Client: What chemical problem does this site on the DUF7344 domain-containing protein from Salinigranum halophilum pose for a nanobody?

The target sequence is: MSSTSGSNRTQLPTGEVDLTADELFSVLSDRRRRCVLSALYREDDQLTRESLTAELAHGTQDDPREAAVHLHHLVLPKLEGTTLVSCPNEELVALTSDGSSVATWLDAVT

The starting nanobody is: EVQLVESGGGVVQPGGSLRLSCVASRITYRLNNVAWYRQTPGNQRDWLATILDFGLTLYADSVKGRFTVSRDNAKNTVYLQMNSLRPEDTALYYCRDYDNNYWGQGTLVTVSS

Consultant: It mixes oily and charged surfaces, so a binder has to cover hydrophobic groups while leaving polar ones with partners or water. The target presents hydrophobic F25, L28, W105 and V109 alongside acidic D22, polar S29 and basic R34. Numbering is sequential along each chain, with no antibody scheme. All the structures and binding outcomes here are computed, not measured.

Client: Binder D99, in CDR3, only grazes target S29. Would the D99T variant outcompete the starting design?

Consultant: Yes, it is predicted to, and it becomes the current lead. T99 makes no lasting contact with the target, so the contacts don't explain the gain.

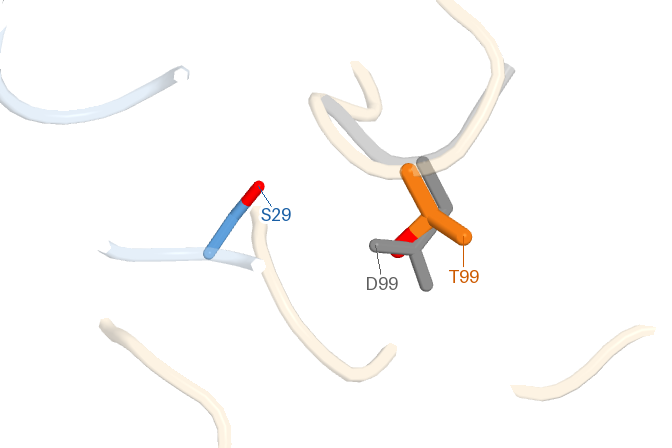
D99T beside target S29, with the old side chain gray, the new one orange and the target's residues blue. Throughout, dashed lines are the polar contacts of just the one model drawn; some don't hold up in repeat predictions, and the text doesn't count them.

Client: Binder Y98 hydrogen-bonds to target D22 and rests against F25 and S26. Does Y98R impair binding?

Consultant: Yes, predicted binding is severely impaired, and the lead stands. No reliable binding pose emerges. Arginine could in principle pair with target D22, but it probably cannot replace the aromatic ring's packing.

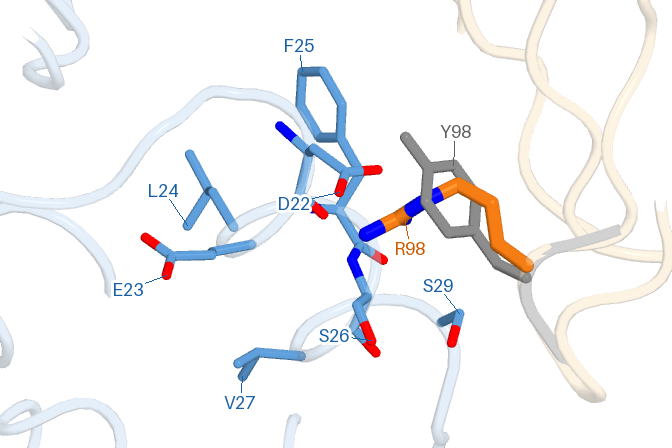
Y98R laid onto the earlier design's pose, near target D22, F25 and S26.

Client: Suppose I combine Y98E with L58V, where the binder's CDR2 leucine touches target F25 and W105. What happens to binding?

Consultant: Predicted binding decreases, so neither is kept. V58 retains only target F25, E98 has no stable contact, and the nanobody shifts. Lost hydrophobic surface or an acid near target D22 could be responsible, but the pair doesn't separate them.

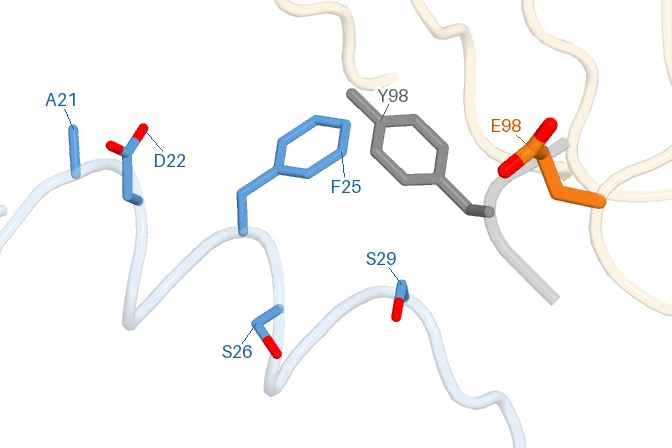
Y98E with target D22, F25, S26 and their neighbours.

Client: Binder N33, in CDR1, touches target S29 and hydrogen-bonds to its backbone, while binder D53, in CDR2, forms a salt bridge with target R34. Would a variant with N33Q and D53E outcompete the current lead?

Consultant: No, it is expected to lose badly and is set aside. Its placement on the target is uncertain. Each mutation keeps the functional group but adds a methylene, so one or both may overshoot their partners.

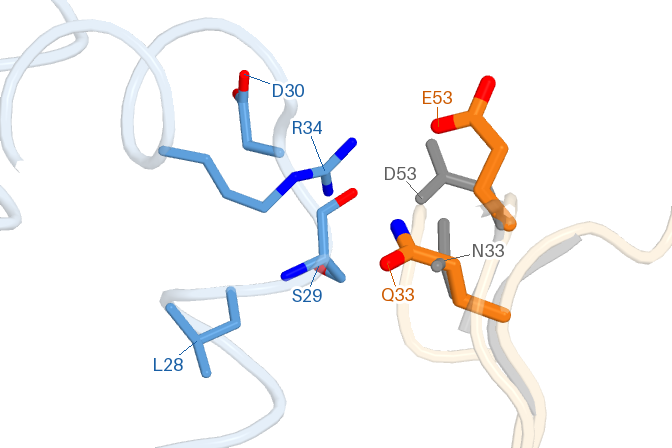
N33Q and D53E laid onto the earlier design's pose, near target S29 and R34.

Client: With binder N33 still on target S29, and binder L58 on target F25 and W105, do N33T and L58F together impair binding?

Consultant: No, they improve predicted binding, and both join D99T in the current lead. In a shifted pose, F58 touches target F25 and W105 and reaches the target's loop at T10 and L12. T33 rests on target S29, whose backbone now hydrogen-bonds to binder N32 instead. The larger ring plausibly bridges loop and helices, though this variant cannot apportion the credit.

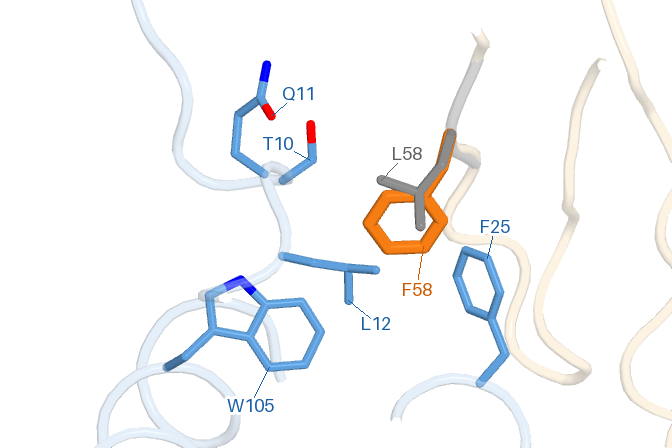
L58F among target T10, Q11, L12, F25 and W105, with the old binder laid onto the new pose.

Client: Binder L52 now just brushes target F25. What happens to binding if I introduce L52I?

Consultant: Computed binding decreases, so leucine stays. I52 makes equally faint contact with target F25, and binder L56 loses target T10. Moving the branch toward the backbone may disturb the loop without adding useful packing.

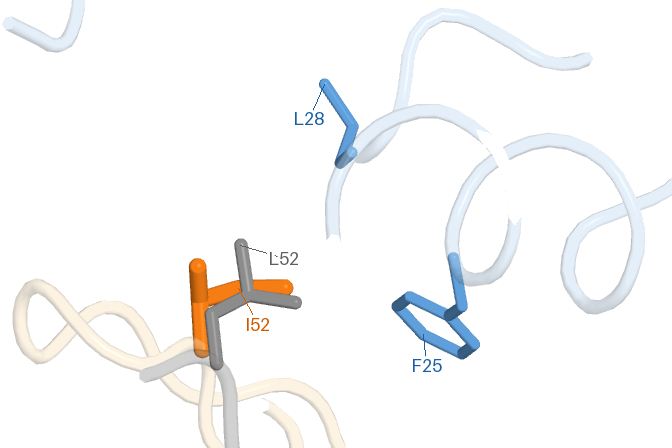
L52I beside target F25 and L28.

Client: Binder T50 sits against target F25. Would the T50S variant outcompete the current lead?

Consultant: No, it is predicted to lose by a wide margin. S50 still touches target F25, so the contacts alone don't explain it. Threonine's methyl group may tighten the fit or support CDR2.

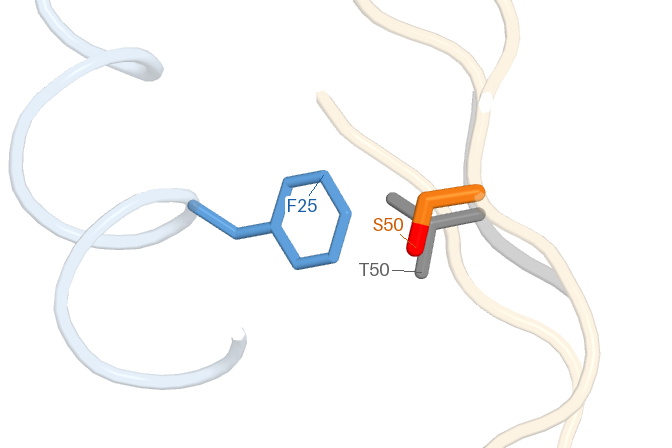
T50S beside target F25.

Client: Binder F54 lies against target R34 and T110. Does F54Y impair binding?

Consultant: Yes, modelled binding suffers greatly, and phenylalanine stays. There is no dependable pose to inspect. The added hydroxyl may be hard to accommodate, but that is conjecture.

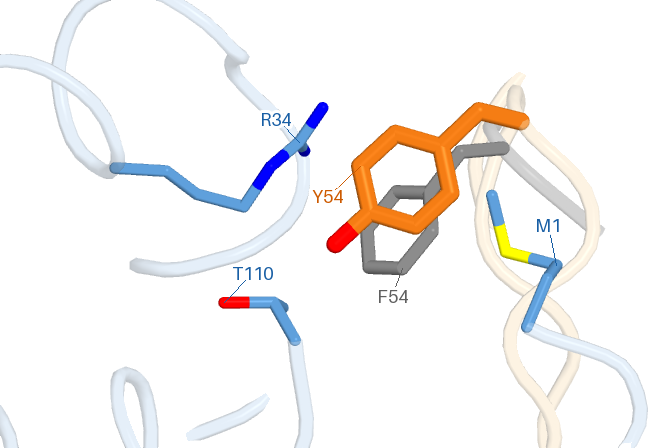
F54Y with target M1, R34 and T110.

Client: Binder D53 pairs with target R34, and binder F58 covers target T10, L12, F25 and W105. What happens with D53S and F58L together?

Consultant: Predicted binding falls sharply, and neither is kept. S53 hydrogen-bonds to target R34 without offering a charge, while L58 loses target W105 and keeps the rest. Either loss could matter, and new contacts elsewhere apparently don't compensate.

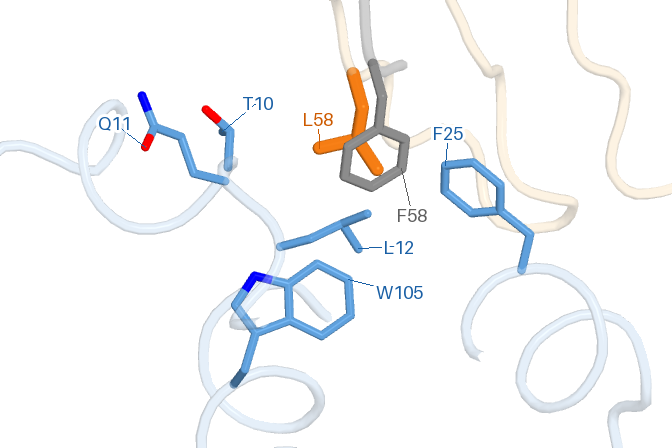
F58L among target T10, Q11, L12, F25 and W105.

Client: Would D53Y alone, replacing the binder's salt-bridge partner for target R34, outcompete the current lead?

Consultant: No, it is expected to fall far behind. Y53 finds no steady partner, the pose moves, and binder L56 and F58 both leave target T10. This single mutation suggests that the charge pair helps hold CDR2 in place.

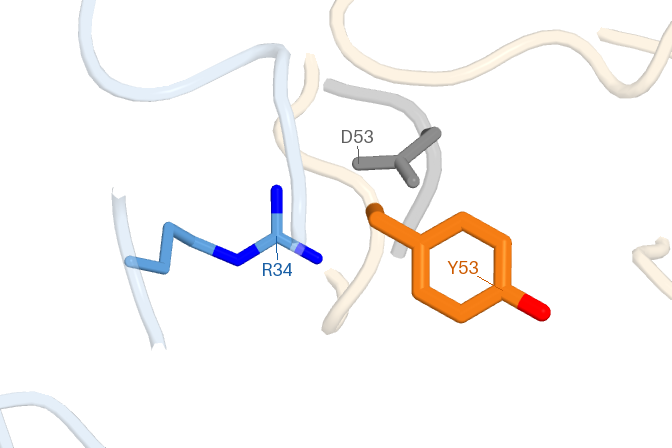
D53Y beside target R34.

Client: Binder N32 hydrogen-bonds to the backbone of target S29. Does N32R impair binding?

Consultant: Yes, heavily, according to the prediction, so asparagine stays. The hydrogen bond disappears, and the new arginine lies close to target R31. Repulsion between the positive charges is a likely cause.

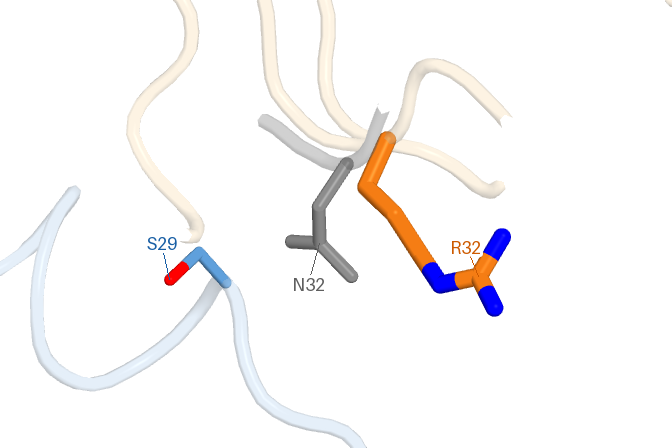
N32R beside target S29.

Client: Back at binder L52, with its glancing contact on target F25, what happens to binding if I introduce L52F?

Consultant: Predicted binding increases, and the current lead now carries L52F along with N33T, L58F and D99T. F52 settles against target F25 and L28. The ring probably fills space that neither leucine nor isoleucine reaches in this pose.

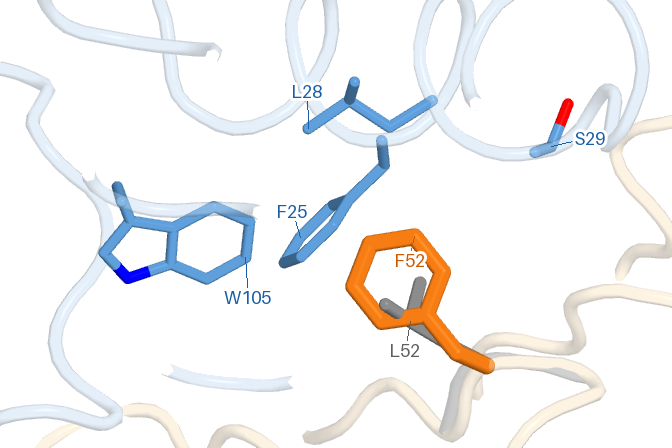
L52F with target F25, L28, S29 and W105.

Client: In this lead, binder N32 only skims target S29. Would the N32L variant outcompete it?

Consultant: Plausibly not; they look evenly matched in the prediction, and the lead is unchanged. L32 has no persistent target contact. The position seems to contribute little here, which fits the idea that arginine's trouble comes from its charge.

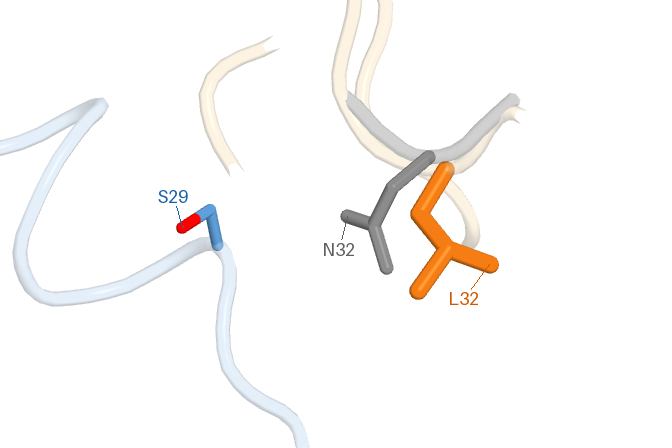
N32L beside target S29.

Client: Binder D53 still pairs with target R34, and binder Y98 still engages target D22, F25 and S26. Do D53S and Y98W together impair binding?

Consultant: Yes, computed binding is far weaker, and both are dropped. No trustworthy pose is available. Serine removes the charge, while tryptophan adds bulk and lacks tyrosine's hydroxyl, so either could contribute.

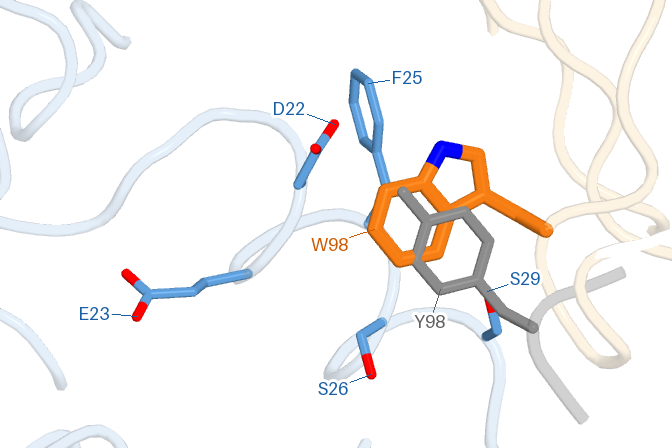
Y98W with target D22, E23, F25, S26 and S29.

Client: Suppose I introduce T50V, where the binder's threonine meets target F25. What happens to binding?

Consultant: It is predicted to decrease, so threonine stays. V50 still meets target F25, but the nanobody shifts. Binder A35 and W47 gain contacts, while binder L56 loses target W105 and binder F58 loses target F25. Since serine keeps the hydroxyl and valine keeps the branched shape, the position seems to need both.

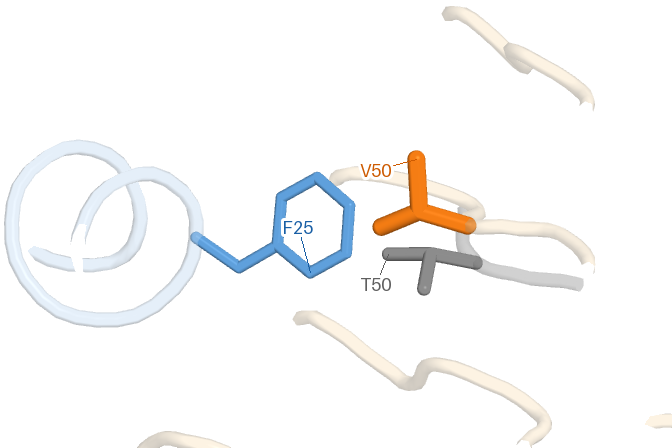
T50V beside target F25.

Client: Binder F54 still touches target R34 and T110. With F52 now in the binder, would the F54Y variant outcompete the current lead?

Consultant: No, it is again predicted to lose heavily. Y54 keeps those partners, but the pose changes and binder L56 comes off target W105. The hydroxyl appears unwelcome in both backgrounds, perhaps through crowding or the cost of shedding water.

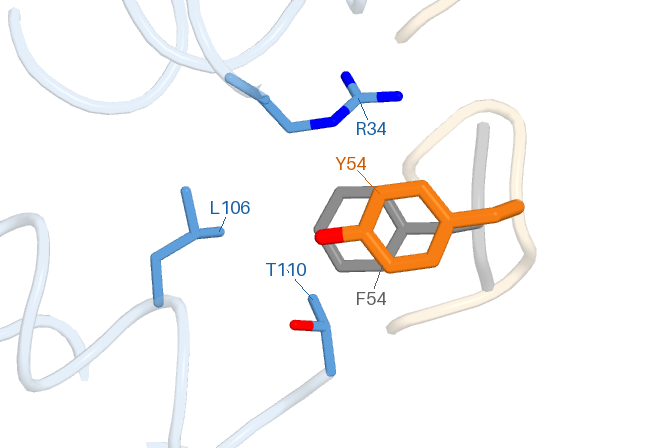
F54Y with target R34, L106 and T110.

Client: Binder T33 rests on target S29. Does reverting it with T33N impair binding?

Consultant: Yes, predicted binding is strongly impaired, so threonine stays. N33 touches target S29 and even regains the backbone hydrogen bond, so the contacts don't account for the loss. This variant does isolate threonine's value in the current lead; its compact, branched shape may fit better or steady CDR1.

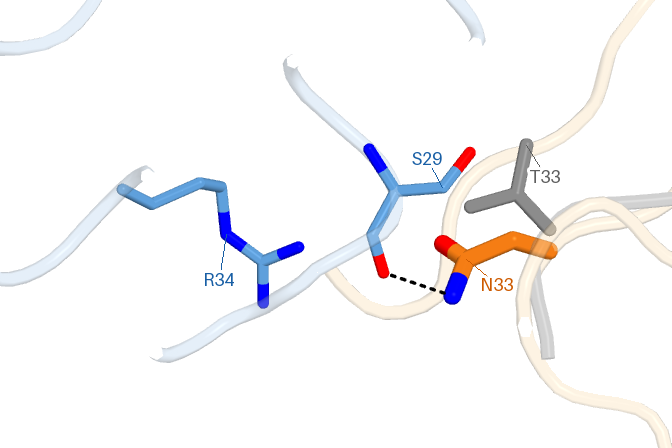
T33N with target S29 and R34.

Client: What happens to binding with T33S and D53Y, at the binder positions that contact target S29 and R34 respectively?

Consultant: Modelled binding drops steeply, and neither is kept. S33 hydrogen-bonds to target S29, while Y53 has no lasting contact. D53Y is very costly by itself in an earlier lead, so the lost salt bridge may be explanation enough, and serine's own effect remains unknown.

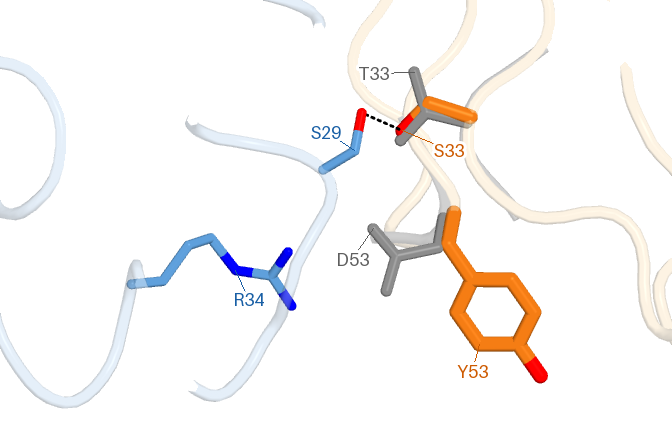
T33S and D53Y with target S29 and R34.

Client: Which design comes out best overall?

Consultant: The one carrying N33T, L52F, L58F and D99T. It is predicted to bind far better than the starting nanobody, and its interface is modelled with confidence.

Its sequence is: EVQLVESGGGVVQPGGSLRLSCVASRITYRLNTVAWYRQTPGNQRDWLATIFDFGLTFYADSVKGRFTVSRDNAKNTVYLQMNSLRPEDTALYYCRDYTNNYWGQGTLVTVSS

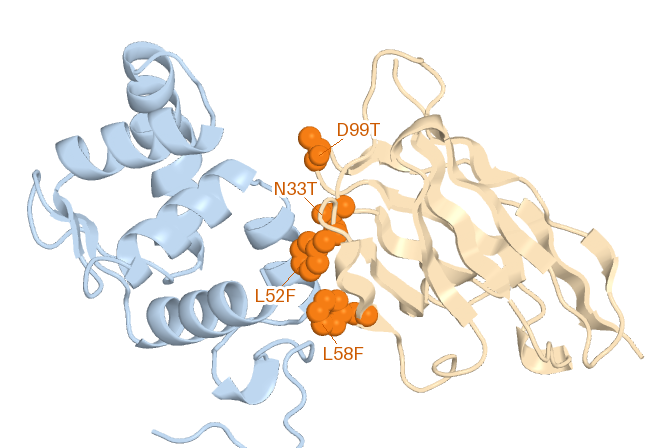
The whole final complex, with the target pale blue, the binder pale orange and the side chains that differ from the start as orange spheres.

Client: What does this target want from a binder?

Consultant: The predictions favor close packing around target F25, supplied by binder W47, T50, F52, F58 and Y98. Phenylalanine at binder position 52 also reaches target L28. Binder F58 extends to target W105 and the T10 to L12 loop, although its benefit is never isolated, and binder L56 covers target T10, W105 and V109.

Around that patch, they favor complementary charges: binder D53 against target R34, and binder R96 against target D22, which also takes a hydrogen bond from binder Y98. They prefer phenylalanine at binder position 54 and threonine at 33, 50 and 99, the last for no visible reason.

In the binder, they argue against giving up the aspartate at 53, putting a charged residue at 98, adding a hydroxyl at 54, or placing arginine at 32, where leucine is tolerated. Even conservative swaps such as T50S and L52I carry a predicted cost, and an extra hydrogen bond does not guarantee a better design.